Side-chain replacements in a minibinder against ATP synthase subunit delta

The target is ATP synthase subunit delta from Eubacteriales.

Target sequence: MTVTAQNYALVLGELNLDEQQIKAAETLLRENPLLTQVLSDPRVRFAEKEKCLDRIFTPPFSSFMKVLCKHERVYALTEIFEAYQDLCRQKAGTVQAQLLCVEPPSAEQTEKMRAFVKKKFGAVNVELDIAVQPDLLGGFILRCGDCEYDRSVKGKLDKLQQKLTGEVK

Starting binder: EEEEEEEEEAKEFAKSLKKSSMESLQKIIKILFKKLMNNRGGGENEEEEKKRRKLVSLIFELIVIVVEKQEEKKKKKK

Modelled complex:
């Protein structure tokens, strides 16, 4: 998945089209590979590609396709739609995170944690599951997916112990 | 002006092919596209530029017909 395809997928997601409209457009393009082939052909002038796109698609999707034609990115359409589906899946699939605290966090602390997870994992929505664990002695542990961010007093003591003994767990 | 006239000619010709099957239309589009690929003179010769524009207009009108047939087929399945 190229950065270029991901960037165009983000633009596609900003167009305020519902997912059914985008899926229908994807299906039309997939069923008509000759259309995408002609739209990619340098012997077809940009003005001619614009007229064709206006006949087949409506704004704002037709405008999106015109940008792809102008920048010669029609070849990446399959990759762009895949990236768009990934964005939709991430948006529909809430990122889940677990926060282990000694005390229940304040609303401000909770929102800071949501923002951190959102930024770190590129999530649209974050479901933060908060659990109280006094054994941490202080601080917190944040678990998300395969990642763990340990900022607890217990974690700091364990690291210090590892340093003094030379043992690695 | 000349592009508008060629578009109207392409629409009229495409309408005469509207009864053709979707598969036949797709074969015709492939033939026309191959002819377009062999026409390298877009903008070098006025006669070759006319041929290029006519081919492009016809290809697009046939593609529109194929898309319309696809949409009609989907409505009938429902």
């Amino acid at each position: 998945m190229t950065v270029t395809a991901q960037n165009y997928a983000l633009v596609l997601g900003e167009l305020n089209l519902d997912e059914q409209q985008i899926k229908a457009a994807e299906t039309l393009l997939r069923e008509n590979p000759l259309l995408t082939q002609v739209l990619s052909d340098p012997r077809v002038r940009f003005a001619e590609k614009e007229k064709c796109l206006d006949r087949i698609f409506t704004p704002p999707f037709s405008s999106f396709m015109k940008v792809l034609c102008k920048h010669e990115r029609v070849y990446a359409l399959t990759e762009i739609f895949e990236a768009y589906q990934d964005l939709c899946r991430q948006k529909a699939g809430t990122v889940q995170a677990q926060l282990l605290c000694v005390e229940p966090p304040s609303a401000e602390q909770t929102e800071k944690m949501r923002a951190f997870v959102k930024k770190k994992f590129g999530a649209v929505n974050v479901e933060l599951d908060i659990a109280v664990q006094p054994d941490l002695l202080g601080g917190f542990i944040l678990r998300c997916g395969d990642c763990e961010y340990d900022r607890s007093v217990k974690g700091k003591l364990d690291k210090l112990q590892q340093k003094l003994t030379g043992e690695v767990k | 002006e000349e592009e508008e006239e060629e578009e109207e000619e392409a629409k009229e010709f495409a309408k005469s092919l509207k009864k053709s099957s979707m598969e036949s239309l797709q074969k015709i589009i492939k033939i026309l596209f191959k002819k377009l690929m062999n026409n390298r003179g877009g903008g070098e010769n006025e006669e070759e530029e006319k041929k290029r524009r006519k081919l492009v207009s016809l290809i697009f009108e046939l593609i529109v017909i194929v898309v319309e047939k696809q949409e009609e087929k989907k409505k009938k399945k429902k």

All structures and binding outcomes here come from computation, and none has been measured.

The first step is G42D, at a binder loop glycine with no lasting target contact. The variant is predicted to match the starting design, which remains the working design. D42 also finds no partner, although binder N39 gains a backbone hydrogen bond with target R43. The added charge probably sits too far away to matter.

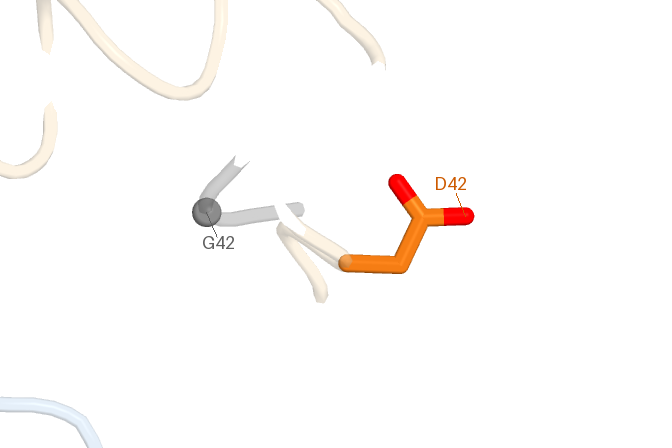
G42D, with the old binder laid onto the new pose and no target residue near enough to draw; close-ups show old side chains gray, new ones orange and target residues blue. These views use one predicted model apiece and draw its polar contacts as dashes; the text follows the consensus of the predictions, so the two can differ.

Next is Q70K in binder helix 3, where the glutamine hydrogen-bonds to target N32. This pushes predicted binding downward and is dropped. K70 keeps that bond, rests against N32 and adds a hydrogen bond to the backbone of target E31, so the contacts do not explain the loss.

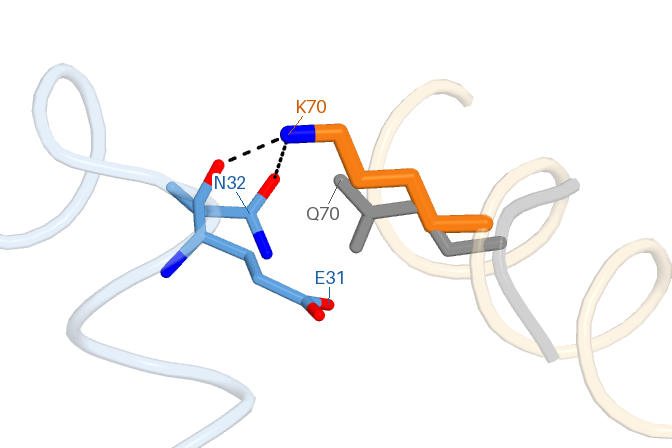
Q70K with target E31 and N32.

L36Y replaces a helix 2 leucine that makes a backbone hydrogen bond with target R43. With it, the binder's hold is expected to loosen, so leucine stays. Y36 lies against target D41, R43 and V44, but the hydrogen bond goes, as does the salt bridge from binder E49 to target R45. The bulky ring may shift how this target loop is held.

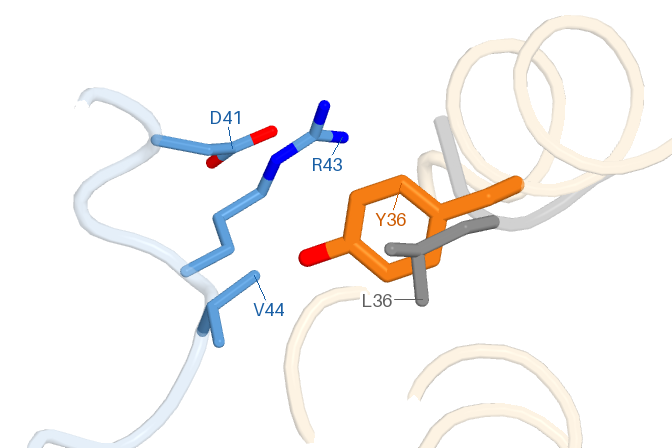
L36Y with target D41, R43 and V44.

R52M changes a helix 3 arginine that forms a salt bridge with target E48, hydrogen-bonds to the backbone of target R43 and lies against the like-charged R45. The variant is predicted to bind less avidly than the working design and is set aside. M52 only grazes R43. Methionine has length but neither charge nor a side-chain hydrogen-bond donor, which likely accounts for the loss.

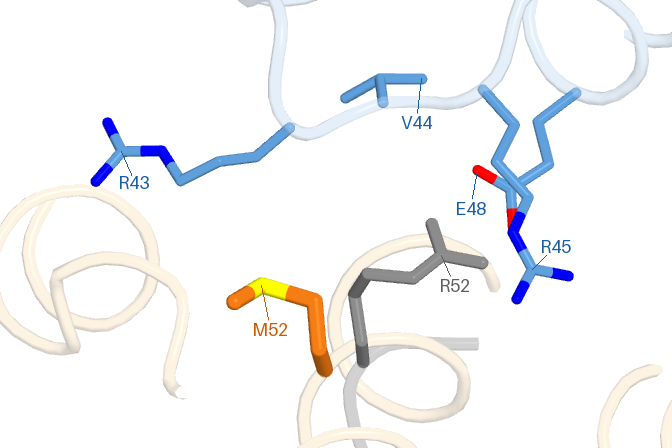
R52M with target R43, V44, R45 and E48.

The next step combines F33S, N39E and Q70T. Binder F33 rests on target Q37, V38 and D41, N39 brushes target R43, and Q70 bonds to target N32. Against the working design, the variant loses on predicted affinity and is discarded. S33 hardly reaches Q37 and V38, E39 still only brushes R43, and T70 keeps the N32 bond while touching target E31. Reduced packing at 33 is a plausible cause, but no replacement is isolated.

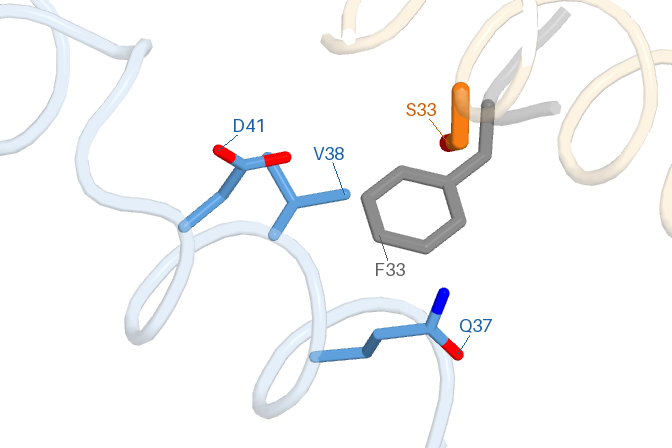
F33S with target Q37, V38 and D41.

K30S, L36A and E49I come together, at binder residues that respectively touch target L34, bond with target R43 and pair with target R45. Computed affinity is about flat, and the set is not kept. S30 still touches L34, while A36 and I49 have no steady partner. Binder E3 now pairs with R45, perhaps compensating for the bridge lost at 49.

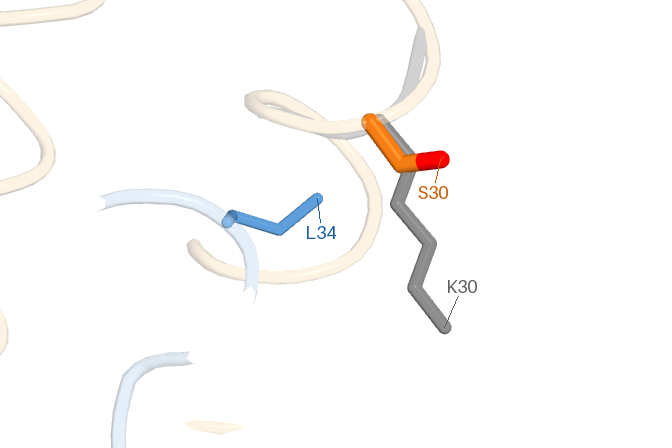
K30S with target L34.

M37R replaces a helix 2 methionine that leans on target R43. The variant outperforms the working design in prediction and takes its place. R37 itself only skims R43, but binder Q26 now meets target L34, I63 meets target V38, and N39 gains a backbone hydrogen bond with R43. The helices may seat better, and a positive charge may suit the nearby target D41.

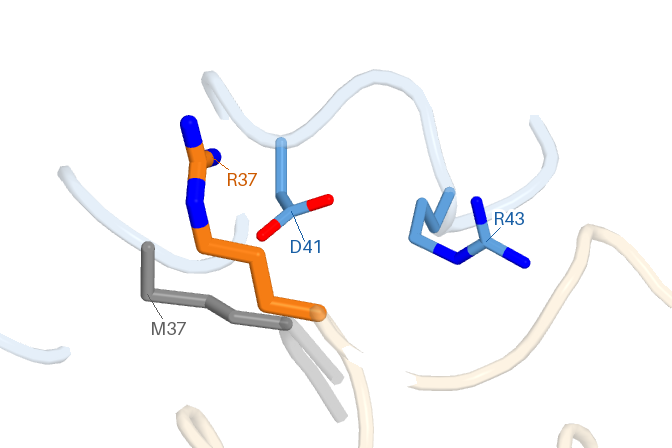
M37R with target D41 and R43.

K30R exchanges the helix 2 lysine lying on target L34 for another long, positive residue. Modelled binding barely moves, and lysine stays. R30 makes only faint contact with L34, suggesting that little depends on this side chain's packing.

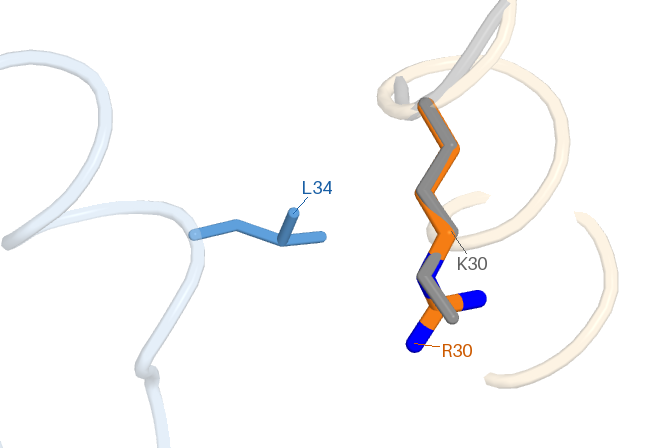
K30R with target L34.

The following step joins K30R with N39L and V64I. Binder K30 touches target L34, N39 has its backbone bond with target R43, and V64 in helix 3 rests on target R55. With all three present, the hold is expected to tighten, and this becomes the working design. R30 grazes L34, L39 shows no steady contact, and I64 reaches target I56 as well as R55. Isoleucine's extra carbon may improve hydrophobic packing. K30R alone changed little, but the effects of N39L and V64I cannot be separated.

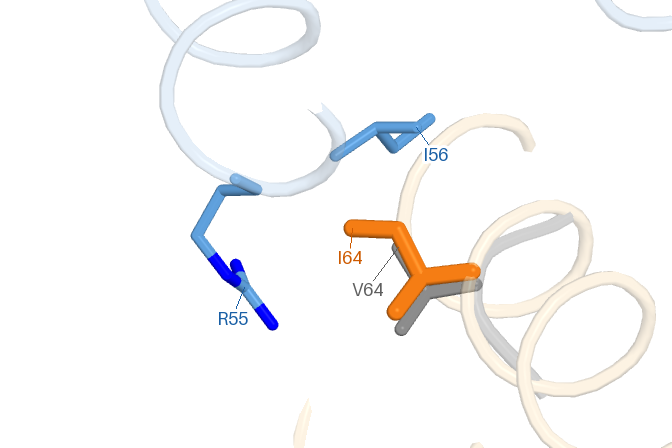
V64I with target R55 and I56.

R37I, V66T and V67P alter binder residues that respectively skim target R43, skim target N32 and sit on target L28. The variant is predicted to bind far less avidly and is rejected. No reliable pose emerges, so its contacts cannot be read. Proline lacks the backbone NH a helix needs and may disrupt helix 3, though the other replacements could contribute.

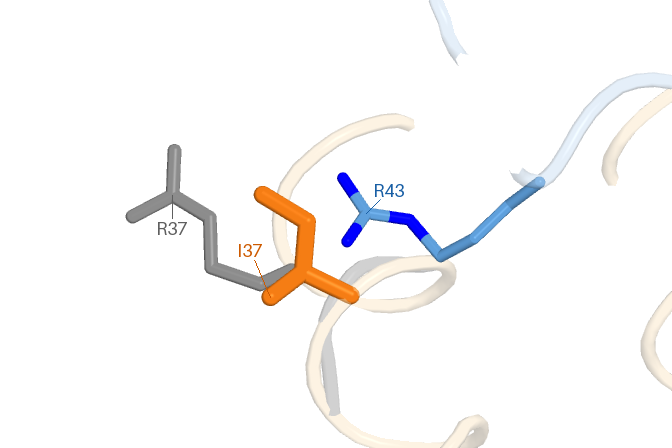
R37I with target R43, the variant laid onto the earlier design's pose.

R52N puts asparagine in place of the arginine that engages target R43, R45 and E48. It loses heavily on predicted affinity, so arginine stays. N52 holds no steady contact, and binder F33, L36 and E49 lose contacts with target L34, R43 and R45, respectively. A short, neutral side chain apparently cannot span this gap, and neighboring contacts may suffer with it.

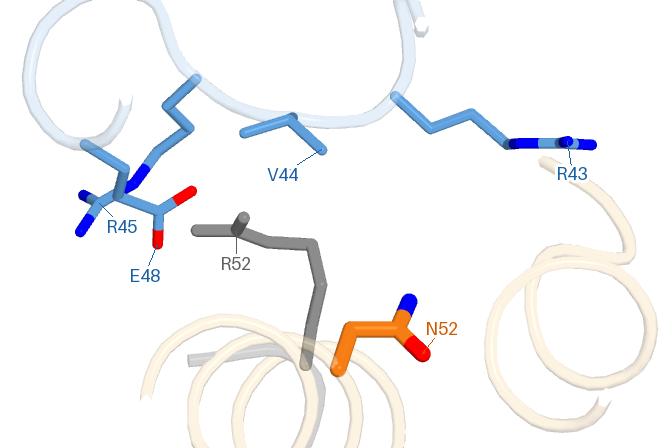
R52N with target R43, V44, R45 and E48.

K18E reverses a charge in binder helix 1, at a lysine with no regular target partner. Computed affinity is essentially level, and the working design is unchanged. E18 has no partner either, so the position probably lies outside the interface.

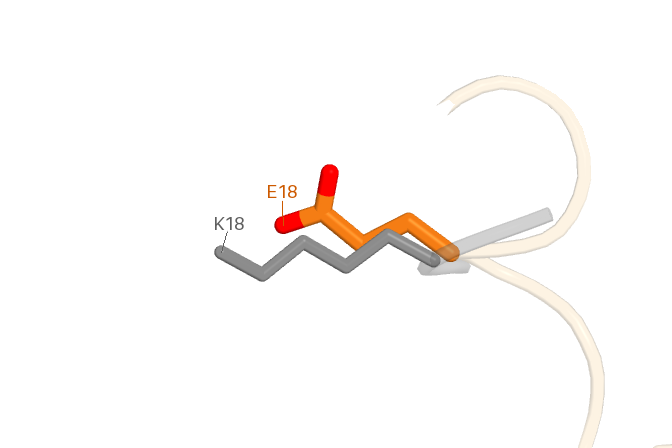
K18E, with no target residue near enough to draw.

F33I replaces the helix 2 phenylalanine, which by now rests on target L34, Q37 and V38. The variant is predicted to outperform the working design and is carried forward. I33 keeps Q37 and V38, while binder R30 settles onto target L34 and binder R37 onto target Q37. A more compact hydrophobic residue may let its neighbors approach while retaining the packing that serine largely gave up.

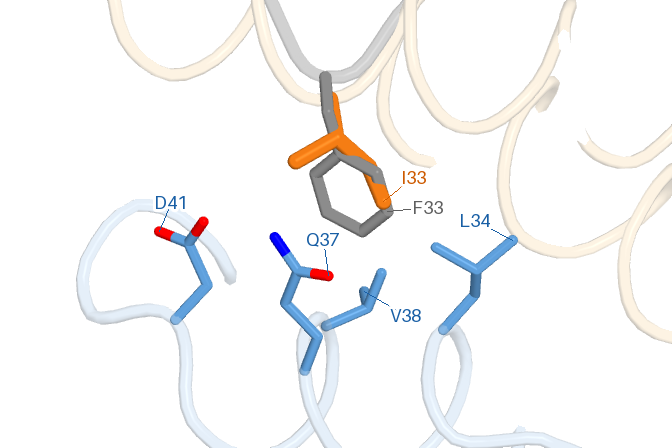
F33I with target L34, Q37, V38 and D41.

R52D reverses the charge of the arginine that pairs with target E48 and contacts target R43 and R45. This pushes predicted binding down and is not adopted. D52 makes no lasting contact, and binder R37 leaves target Q37. Aspartate is short and could repel E48. Like methionine and asparagine, it lacks arginine's combination of reach and positive charge, though the contacts do not show why asparagine fares worst.

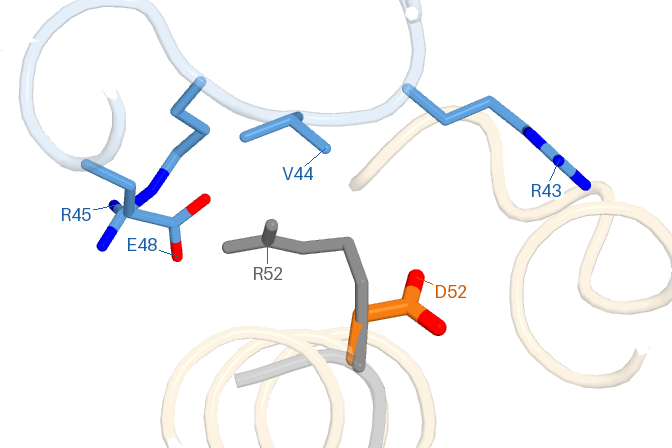
R52D with target R43, V44, R45 and E48.

R40K, E61R and Q70T make up the next step. Binder R40 brushes target R43, E61 forms a salt bridge with target R55, and Q70 hydrogen-bonds to target N32 and the E31 backbone. Given these replacements, the hold is expected to loosen, and none is kept. K40 gains a backbone bond with R43, but R61 sets positive charge beside R55, T70 scarcely reaches its partners, and binder E7 loses its bridge to target K51. Repulsion and lost polar contacts could both contribute.

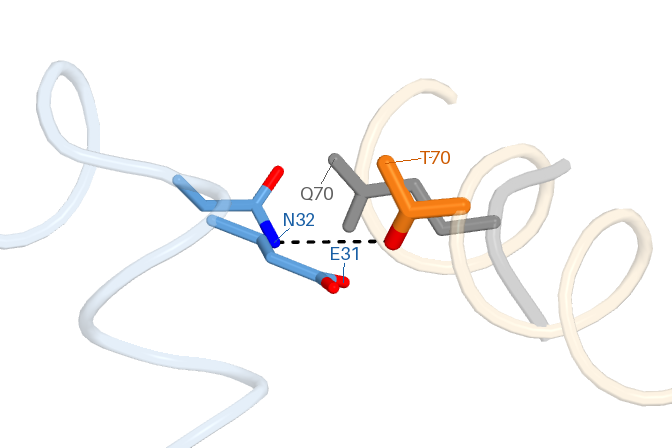
Q70T with target E31 and N32.

R40P, G41V and S57Y change two binder loop residues that skim target R43 and a helix 3 serine with no steady contact. The variant is predicted to bind about as well as the working design, which stays. V41 rests on R43, P40 only skims it, and Y57 grazes target E48 and K51. These contacts may be too peripheral to add much.

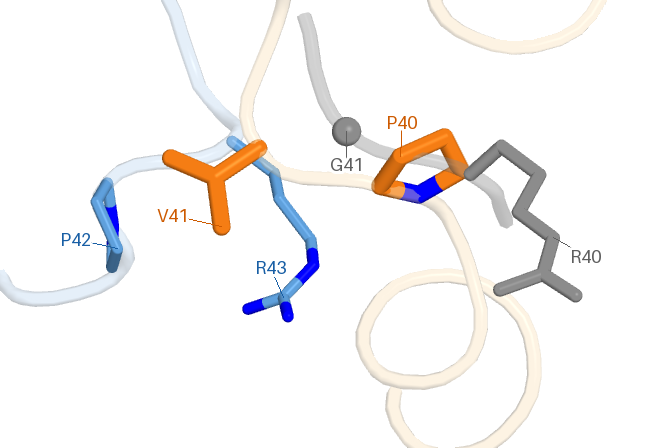
G41V and R40P with target P42 and R43.

The best design overall carries K30R, F33I, M37R, N39L and V64I. It is predicted to bind far better than the start, with a confidently modelled interface.

Final binder: EEEEEEEEEAKEFAKSLKKSSMESLQKIIRILIKKLRNLRGGGENEEEEKKRRKLVSLIFELIIIVVEKQEEKKKKKK

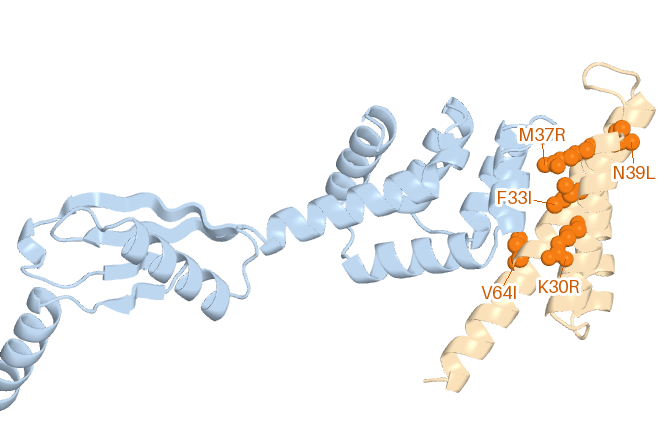
The final complex, with the target pale blue, the binder pale orange and side chains that differ from the start as orange spheres.

The predictions favor a hydrophobic center supplied by binder helices 2 and 3. Binder I29, I33, V56, I59, F60, I63, I64 and V67 cover target L28, L34, L35, V38, V44, C52 and I56, though most of these binder positions were never varied. Isoleucine is preferred to phenylalanine at 33, and isoleucine at 64 belongs to a favorable combination.

Around that center, the predictions favor long polar side chains. The clearest case is binder R52, which reaches target E48 and the R43 backbone and outperforms every substitute tried. Arginine is preferred to methionine at binder 37, and in the final model it pairs with target D41 and makes a backbone hydrogen bond with R43. Glutamine suits binder 70, beside target E31 and N32. Binder E7, E49, E61 and K74 supply opposite charges to target K51, R45, R55 and E31, respectively, although the bridge at 49 appears expendable.

The predictions argue against methionine, asparagine or aspartate at binder 52, tyrosine at 36 and lysine at 70. Serine at 33, arginine at 61, threonine at 70 and proline at 67 are also suspect, but appear only in unfavorable combinations. The replacements tried at binder 18, 30, 40 to 42 and 57 show little sign of mattering.